# Reading a nanobody's interface with a Bacillaceae N-acetyltransferase

The surface this nanobody covers on its target, an N-acetyltransferase from Bacillaceae, takes in the side of a helix, several β-strands and the loops beside them. The 123-residue binder meets it with all three complementarity-determining regions (CDRs) and part of its framework.

Target sequence: MLKSDRLLLRSWSLEDADDLFDYASKEEVGPNAGWMPHKTVEESKKIIQMFLMKKEVYAIYLLGENKVIGSIGLHRHKSDYSKNSFKKELEIGFALHPSYWGQGITPEAVQLILEHAFLNLEADIIWCGHFDFNERSKRVQEKCGFSYKLTKQEKLEVFGGMDVTSLYYAITKEEYINNNGTELV

Starting nanobody: EVQLVESGGGLVQPGGSLRLSCAASGFTFSFYDMSWVRQAPGKGLEWIGVILFNDLTYYNPSLKSLVTISRDNSKNTLYLQMNSLRAEDTATYYCARQTEPNYFGLISRDYIWGQGTTVTVSS

Predicted complex (target, then binder):
């Protein structure tokens, strides 16, 4: 559905389980966003089943290699910090296979999702967060026009209650339009 | 509608045991990680532990010897077994589900909470 020259953001399929497992089993992926690496392909299949029950959760498909290399999606967002001005708030999340980092792929996928969210889903603001130690995610968010809004101190249950600092960034529809020159319908 | 209803609280003597239940409805229970949290009177929230969709469990290290979390997907029910209870374990106990699965890079830790069940440990 969402496409660039090299990327297709498409629905997940159970046939993608090996590709999902390939990146989701790596220690540098899930823990940087607070989830445990997958230990088996069967866990990855169950996660795909969960993705298929959701709207707006996509596989990042690299057209030139015919391979799923990551995930990106939109989630309904509701927070004490954002309830005053915006009617429709979404949160974006993404993960990418480490072998494909540093190639501009994640920012490209994020831009496809932002266009869809603001123009087709009529979102007013898109949130994205990262742990303070996740410099890669911070750079992606900044490149895509997100700006800092707030900090939370949180605990990660699956890591024994490890204390983490979460930085939440956002981009409004108005900021998106100003940055991209996109006319409203 | 997502609902979580805790039960099984009450008065228990020091050294005693208690099993709490959390009945879940309105979502596919087996796909979600589920947590137990408690709040002692006048204190903040304290995480007890989490059971993942694949049944792996992780506990607050300070409570690990006292508690066991389990689930029964056929009954959509989450359990908390507590043993060797002390007065300091007096609290309201909540089950919780994350608002969304955290498996594609979303870092939000919002939860859907039950109303809680109260456990009082006293002679």
């Amino acid at each position: 559905m969402l496409k660039s020259d090299r990327l297709l953001l498409r629905s997940w399929s159970l046939e993608d389980a090996d590709d999902l497992f390939d990146y989701a089993s790596k220690e540098e992926v899930g823990p940087n966003a607070g989830w445990m690496p997958h230990k088996t392909v069967e866990e990855s299949k169950k996660i795909i089943q969960m993705f298929l029950m959701k709207k707006e959760v996509y596989a990042i498909y690299l057209l030139g290699e015919n391979k799923v290399i990551g995930s990106i999606g939109l989630h309904r967002h509701k927070s004490d910090y954002s309830k005053n001005s915006f009617k429709k708030e979404l949160e974006i999340g993404f993960a990418l296979h480490p072998s494909y980092w540093g190639q501009g792929i994640t920012p490209e996928a994020v831009q496809l999702i932002l266009e869809h969210a603001f123009l087709n889903l009529e979102a007013d603001i898109i949130w994205c967060g990262h742990f303070d130690f996740n410099e890669r995610s911070k750079r992606v968010q900044e490149k895509c026009g997100f700006s800092y809004k707030l900090t939370k101190q949180e605990k990660l249950e699956v890591f024994g209650g490890m204390d983490v600092t979460s930085l939440y960034y956002a981009i409004t529809k108005e900021e998106y339009i100003n940055n991209n020159g996109t006319e409203l319908v | 509608e997502v609902q979580l209803v805790e039960s099984g609280g009450g008065l228990v003597q020091p050294g005693g045991s208690l099993r709490l239940s959390c009945a879940a409805s309105g979502f596919t229970f087996s796909f979600y990680d589920m947590s137990w949290v408690r709040q002692a009177p006048g204190k903040g929230l304290e995480w007890i532990g989490v059971i993942l969709f694949n049944d792996l469990t992780y506990y607050n290290p300070s409570l690990k010897s006292l508690v066991t979390i389990s689930r029964d997907n056929s009954k959509n029910t989450l359990y908390l077994q507590m043993n060797s209870l002390r007065a300091e374990d007096t609290a309201t106990y909540y089950c919780a589900r994350q608002t969304e699965p955290n498996y594609f890079g979303l870092i939000s830790r919002d939860y859907i909470w039950g109303q809680g069940t109260t456990v009082t440990v006293s002679s």

Every structure and change in binding described here is computed, and none is measured in a laboratory. Residues are numbered sequentially along each chain, without an antibody numbering scheme. All mutations are in the binder, and each variant is made from and compared with the baseline, the best design so far.

## 1. Tyr58→Gln

Tyr58, in CDR2, rests against target Met36 and Val158. Assume Tyr58→Gln is introduced: is binding predicted to drop?

Prediction: Yes, sharply, so the baseline stays. The variant cannot be placed reliably on the target. A plausible reason is that flexible, polar glutamine makes a poor partner for this nonpolar patch.

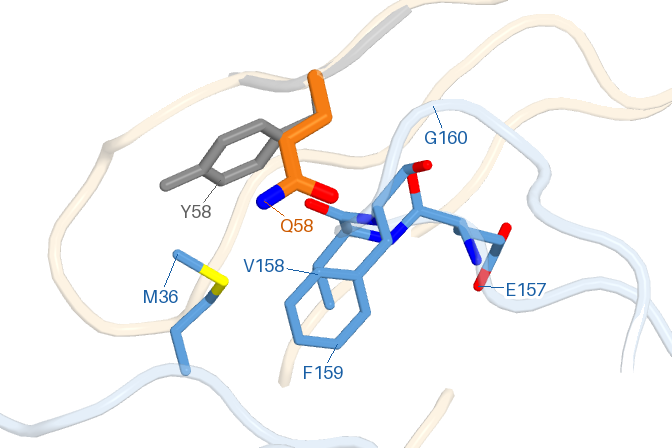
Tyr58→Gln laid onto the baseline pose, with the old side chain gray, the new one orange and target residues, including Met36 and Val158, blue. Each close-up shows one of several predicted models, with close polar atoms joined by dashes; a bond that most other predictions lack is treated as absent in the text.

## 2. Phe31→Asn

Phe31, in CDR1, lies along the target helix at Lys46, Gln49, Met50 and Met53. Would Phe31→Asn be a gain or a loss for predicted binding?

Prediction: A large loss, and Phe31 is kept. No dependable pose emerges. Asparagine is probably too small and polar to cover the two methionines as the ring does.

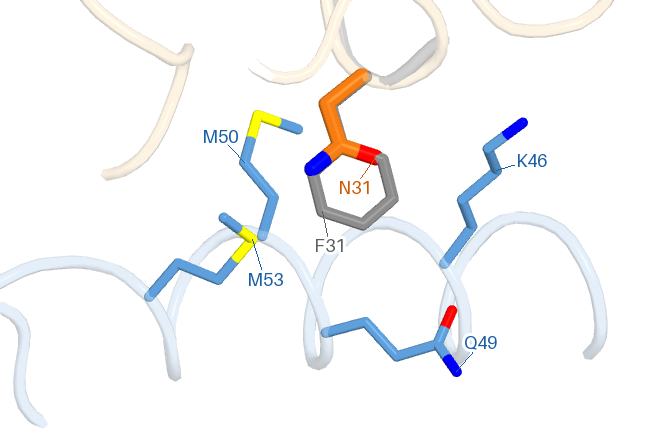
Phe31→Asn laid onto the baseline pose beside target Lys46, Gln49, Met50 and Met53.

## 3. Tyr103→Trp and Phe104→Gln

In CDR3, Tyr103 touches target Trp35 and Ile47. Phe104 sits against target Phe51, Val57, Gly73 and Gly93, with a backbone-to-backbone hydrogen bond to Phe94. Rank Tyr103→Trp plus Phe104→Gln against the baseline: which is expected to bind more strongly?

Prediction: The baseline, which stays. Trp103 reaches target Phe51 and Val57, while Gln104 leaves them and loses the Phe94 bond, hydrogen-bonding to target Trp35 and His75 instead. Glutamine may suit that hydrophobic pocket poorly, but either mutation could be responsible.

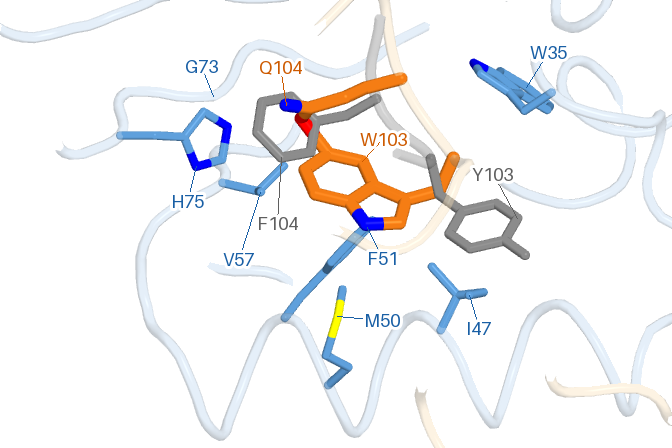
Tyr103→Trp and Phe104→Gln among target Trp35, Ile47, Phe51, Val57 and His75.

## 4. Ser35→Tyr

Ser35, in CDR1, hydrogen-bonds to Glu157 in a target loop. How would Ser35→Tyr change the binder's modelled engagement?

Prediction: It strengthens engagement, and this variant becomes the baseline. Tyr35 lies against target Glu157, which gains a salt bridge to binder Arg109. Binder Phe104 also picks up target Ile72, though binder Tyr103 loses target Trp35. The larger side chain may fill space beside the glutamate and help position it.

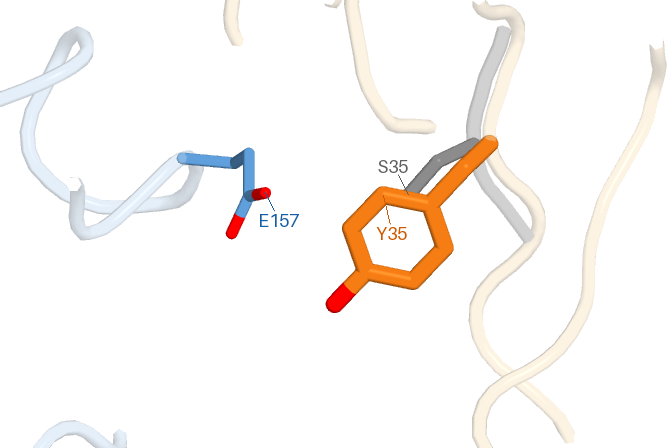
Ser35→Tyr next to target Glu157.

## 5. Glu100→Gly

Glu100, in CDR3, forms a salt bridge with target Lys54 and both touches and hydrogen-bonds to target His75. Does Glu100→Gly weaken or strengthen the predicted association?

Prediction: It does neither, and Glu100 stays. Gly100 only grazes target His75, and the salt bridge is gone. Those polar contacts may add little net benefit, as often happens when charged groups must give up water to pair.

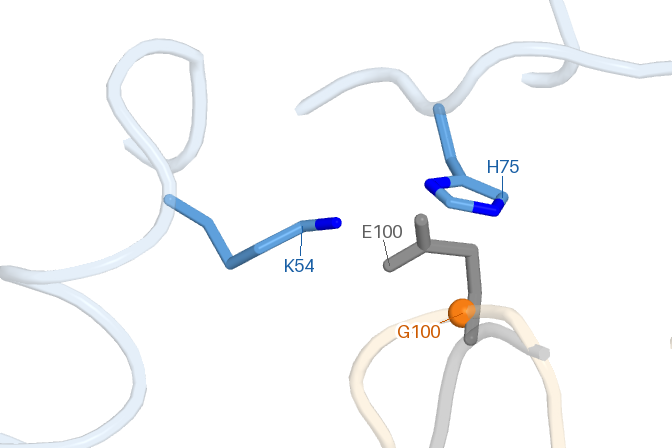
Glu100→Gly with target Lys54 and His75.

## 6. Phe104→Ile

Binder Phe104 now occupies a pocket lined by target Phe51, Val57, Ile72, Gly73, His75 and Gly93. Suppose Phe104→Ile is made: is binding predicted to fall?

Prediction: No, it stays about level, and the baseline is unchanged. Ile104 keeps target Phe51, Val57 and Gly73, along with the backbone bond to Phe94. A hydrophobic side chain seems sufficient here, even without a ring.

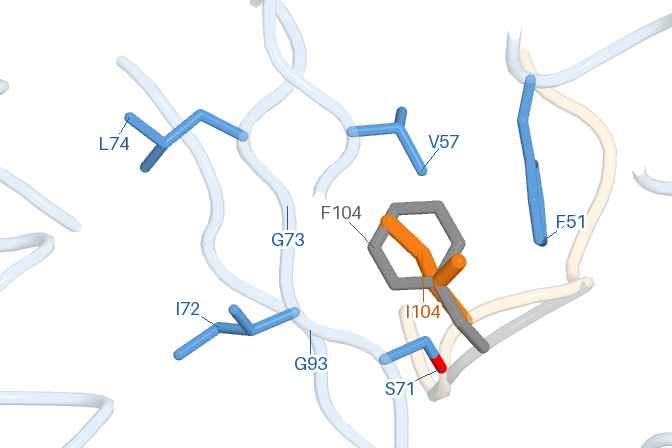
Phe104→Ile among target Phe51, Val57, Ile72, Gly73 and Gly93.

## 7. Tyr58→Trp

In the current baseline, binder Tyr58 leans on target Val158. Would Tyr58→Trp be a gain or a loss for computed binding?

Prediction: Neither one, so it is not adopted. Trp58 touches target Met36 and Val158 and hydrogen-bonds to the Val158 backbone. The added contacts bring no clear benefit, perhaps because tyrosine already covers the valine adequately.

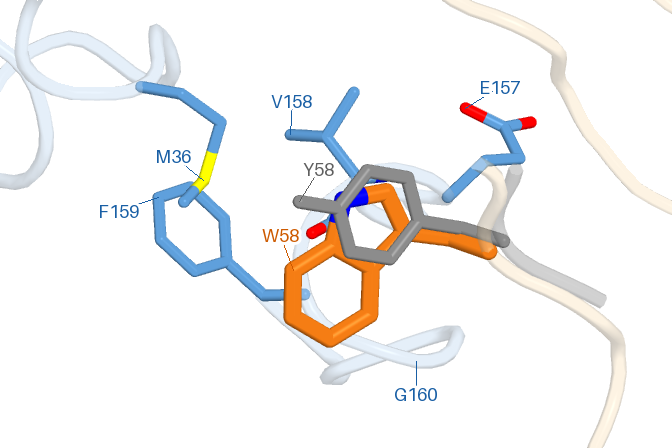
Tyr58→Trp beside target Met36 and Glu157 through Gly160.

## 8. Tyr35→Ser and Asn102→Ser

Binder Tyr35 rests on target Glu157, and Asn102, in CDR3, hydrogen-bonds to the backbone of target Ala33. Which should the predictions rank as the stronger binder, the baseline or Tyr35→Ser with Asn102→Ser?

Prediction: The baseline, so both mutations are dropped. Ser35 regains its hydrogen bond to target Glu157, while Ser102 loses the Ala33 bond and merely brushes target Gly34 and Trp35. Undoing the gain of variant 4 probably contributes, which leaves the separate cost of Ser102 unknown.

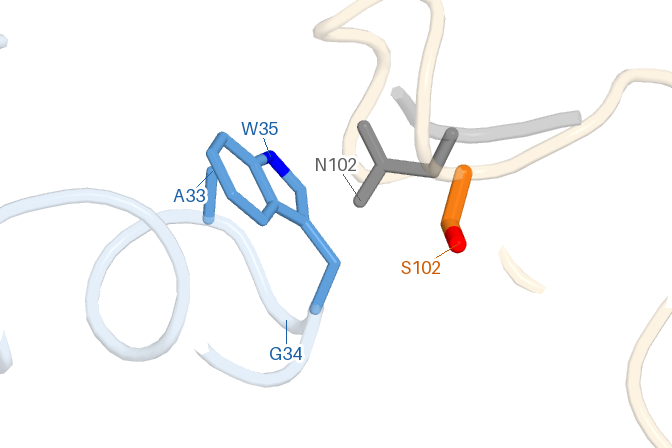
Asn102→Ser near target Ala33, Gly34 and Trp35.

## 9. Glu100→Gly and Ser108→His

Binder Glu100 contacts target Lys54 and His75. Ser108, also in CDR3, hydrogen-bonds to target Glu91 through both backbone and side chain. How would Glu100→Gly with Ser108→His alter predicted engagement?

Prediction: The pair weakens it, and the baseline holds. The binder shifts, with His108 hydrogen-bonding to target Tyr23 and Ser71, and the Gly100 backbone to target Glu157. Because Glu100→Gly alone is neutral, suspicion falls on histidine, alone or in combination: it may be too bulky for serine's place.

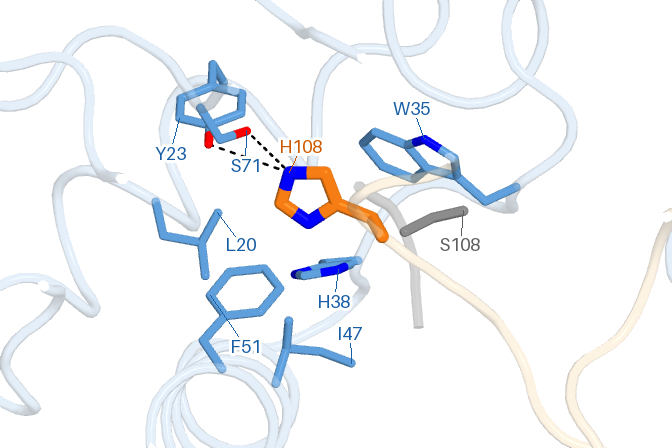
Ser108→His, with the baseline binder laid onto the new pose, near target Tyr23, Trp35, Phe51 and Ser71.

## 10. Phe104→Tyr

Binder Phe104 sits between target Phe51, Val57 and the strands bearing Gly73, His75 and Gly93. Does Phe104→Tyr weaken or strengthen the modelled association?

Prediction: Neither, and phenylalanine remains. Tyr104 preserves most pocket contacts and the backbone bond to target Phe94, adding a hydrogen bond to target His75. That bond may just repay the cost of burying a hydroxyl group.

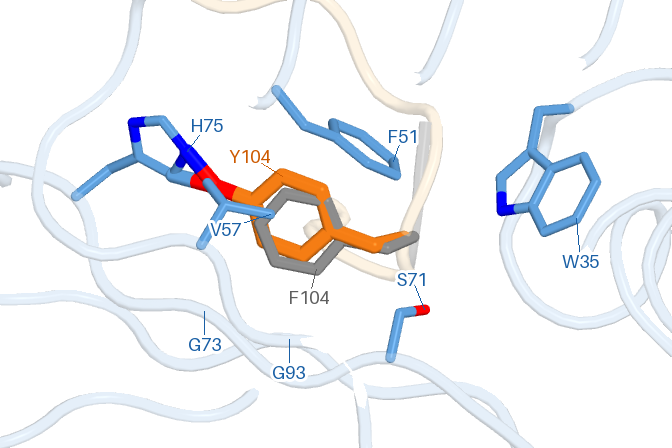
Phe104→Tyr among target Phe51, Val57, Gly73, His75 and Gly93.

## 11. Phe53→Glu

Phe53, in CDR2, covers Glu43, Lys46, Ile47 and Met50 on the target helix. If Phe53→Glu is introduced, is binding predicted to drop?

Prediction: Yes, steeply, and the baseline stands. The binder takes a different pose, where Glu53 forms salt bridges with target Arg76 and Lys78. Losing the ring's nonpolar cover likely undermines the original arrangement, and new salt bridges elsewhere need not signal improvement.

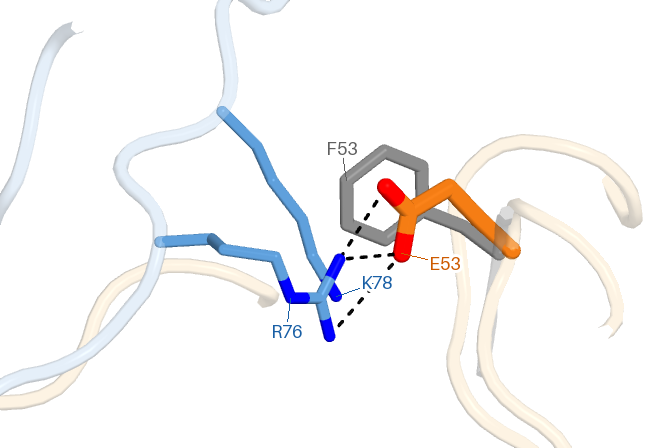
Phe53→Glu, with the baseline binder laid onto the new pose, beside target Arg76 and Lys78.

## 12. Phe53→Lys

The same binder ring touches acidic target Glu43 as well as Lys46, Ile47 and Met50. Would the positively charged Phe53→Lys be a predicted gain or loss?

Prediction: A large loss, so Phe53 stays. The variant has no trustworthy pose from which to read contacts. With both charges faring badly, this patch appears to need a broad hydrophobic partner despite its own charged residues.

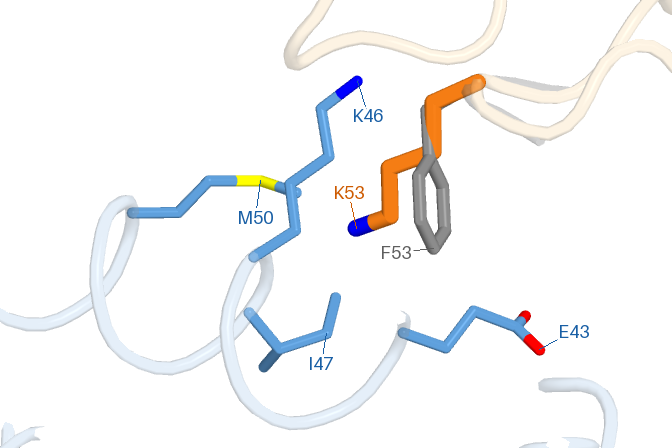
Phe53→Lys laid onto the baseline pose by target Glu43, Lys46, Ile47 and Met50.

## 13. Leu106→Ser

Leu106, in CDR3, presses against target strand residues His75, Glu91 and Ile92. Rank Leu106→Ser against the baseline: which is expected to bind more strongly?

Prediction: The variant appears stronger and becomes the baseline. Ser106 hydrogen-bonds to target His75 and still touches Glu91, while the backbone of binder Phe104 gains a bond to target Ser71. A smaller, polar residue probably suits these polar neighbours and may let the loop settle differently.

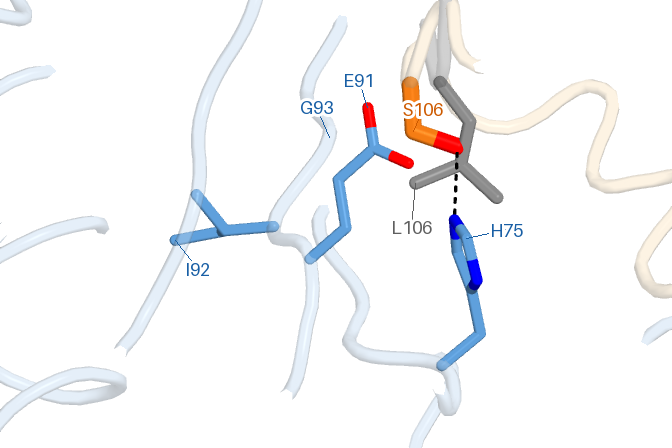
Leu106→Ser with target His75, Glu91, Ile92 and Gly93.

## 14. Ile107→Pro

Ile107, in CDR3, nestles among target Ala33, Gly129, His130, Phe131, Ser166 and Tyr168, and its backbone hydrogen-bonds to target Glu91. How would Ile107→Pro change computed engagement?

Prediction: It weakens engagement greatly and is discarded. Pro107 retains only target Gly129 and Phe131, and binder positions 107 and 108 both lose their backbone bonds to target Glu91. Proline lacks an amide hydrogen and restricts the backbone, so it likely disrupts bonding and packing together.

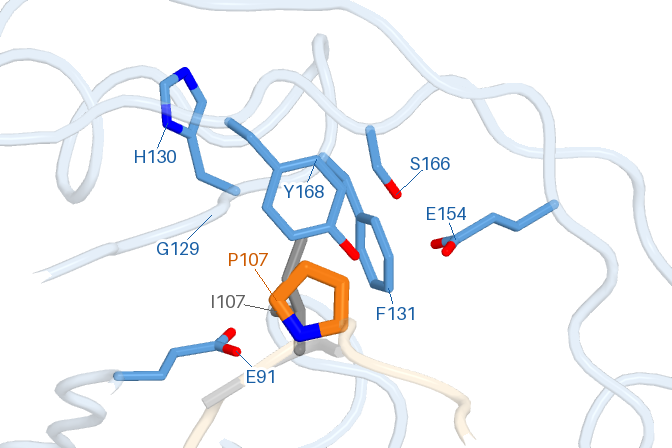
Ile107→Pro among target Glu91, Gly129, His130, Phe131 and Tyr168.

## 15. Tyr111→Lys

Tyr111, in CDR3, makes only glancing contact with target Glu157 in this baseline. Does Tyr111→Lys weaken or strengthen the predicted association?

Prediction: It strengthens it, giving a new baseline. Lys111 forms a salt bridge with target Glu157. This charge pairing seems to outweigh two losses, the contact of binder Phe31 with target Met50 and the side-chain bond from binder Ser108 to target Glu91.

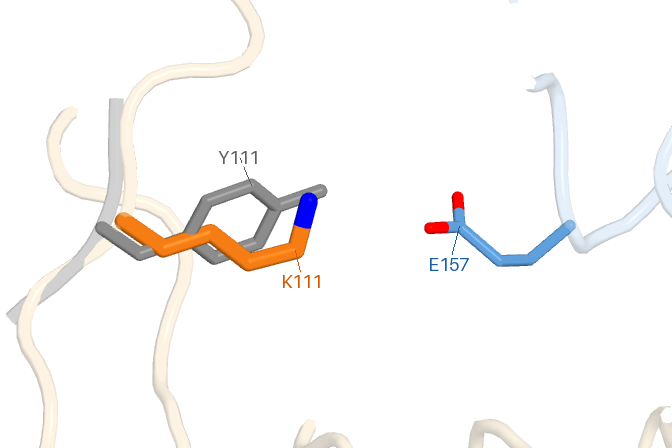
Tyr111→Lys next to target Glu157.

## 16. Phe53→Trp and Tyr58→Thr

Binder Phe53 now touches target Glu43, Lys46 and Ile47, while binder Tyr58 meets target Val158. Assume Phe53→Trp and Tyr58→Thr are made together: is binding predicted to drop?

Prediction: No, it rises, and both enter the baseline. Trp53 keeps the helix contacts and adds target Met50. Thr58 stays against target Val158 and hydrogen-bonds to its backbone. Broader helix coverage and the new bond could each help, but their shares cannot be separated.

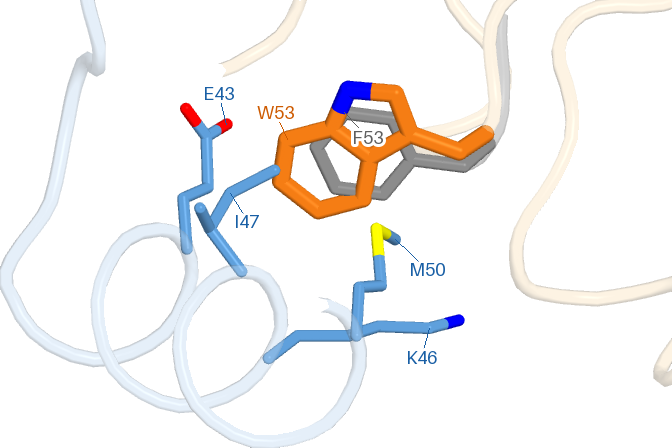
Phe53→Trp beside target Glu43, Lys46, Ile47 and Met50.

## 17. Leu56→Tyr and Ser106→Asn

Leu56, in CDR2, has no consistent target contact, while binder Ser106 hydrogen-bonds to target His75 and touches Glu91. Would Leu56→Tyr with Ser106→Asn be a gain or a loss for modelled binding?

Prediction: Neither one, so the baseline is retained. Tyr56 reaches target Met36, and Asn106 keeps serine's partners. Asparagine may simply fill the same polar role, although opposing effects of the two mutations could also cancel.

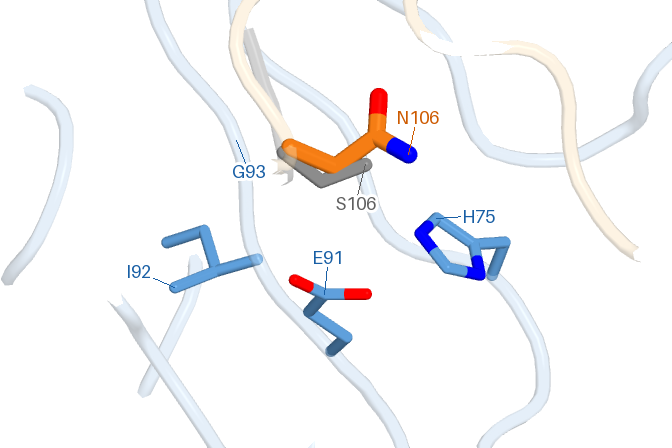
Ser106→Asn with target His75, Glu91, Ile92 and Gly93.

## What this target wants from a binder

The best design overall is variant 16, which carries Ser35→Tyr, Phe53→Trp, Tyr58→Thr, Leu106→Ser and Tyr111→Lys. It is predicted to bind far better than the start, with a confidently modelled interface.

Final nanobody: EVQLVESGGGLVQPGGSLRLSCAASGFTFSFYDMYWVRQAPGKGLEWIGVILWNDLTTYNPSLKSLVTISRDNSKNTLYLQMNSLRAEDTATYYCARQTEPNYFGSISRDKIWGQGTTVTVSS

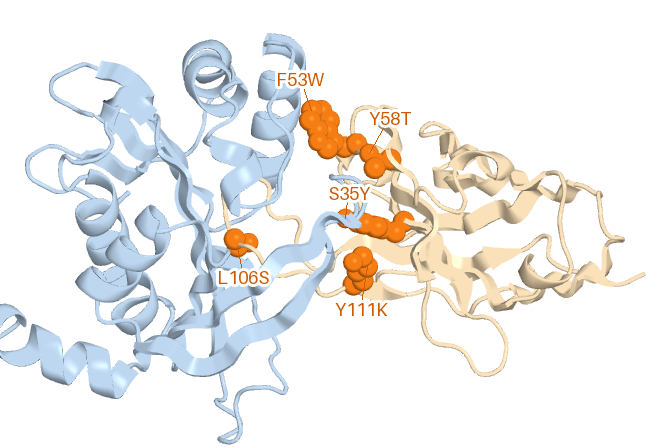
The whole final complex, with the target pale blue, the binder pale orange and side chains that differ from the start as orange spheres.

Against the target helix, the predictions favor aromatic rings at binder positions 31 and 53. Around target Glu157, they favor tyrosine at binder position 35 and a positive lysine at 111. Binder position 58 does well with residues that pack against target Val158: tyrosine, tryptophan or, alongside Trp53, threonine.

Within CDR3, they favor a largely hydrophobic residue at 104, where phenylalanine, isoleucine and tyrosine fare alike and all keep the backbone bond to target Phe94. They also favor a small polar residue at 106 that bonds to target His75, followed by Ile107 and Ser108 with their backbones bonded to target Glu91. The side chain of binder Glu100 appears dispensable on its own.

The predictions argue most strongly against a charge at binder position 53, asparagine at 31, glutamine at 58 and proline at 107. Glutamine at 104 and histidine at 108 also look best avoided, though each is seen only alongside another mutation.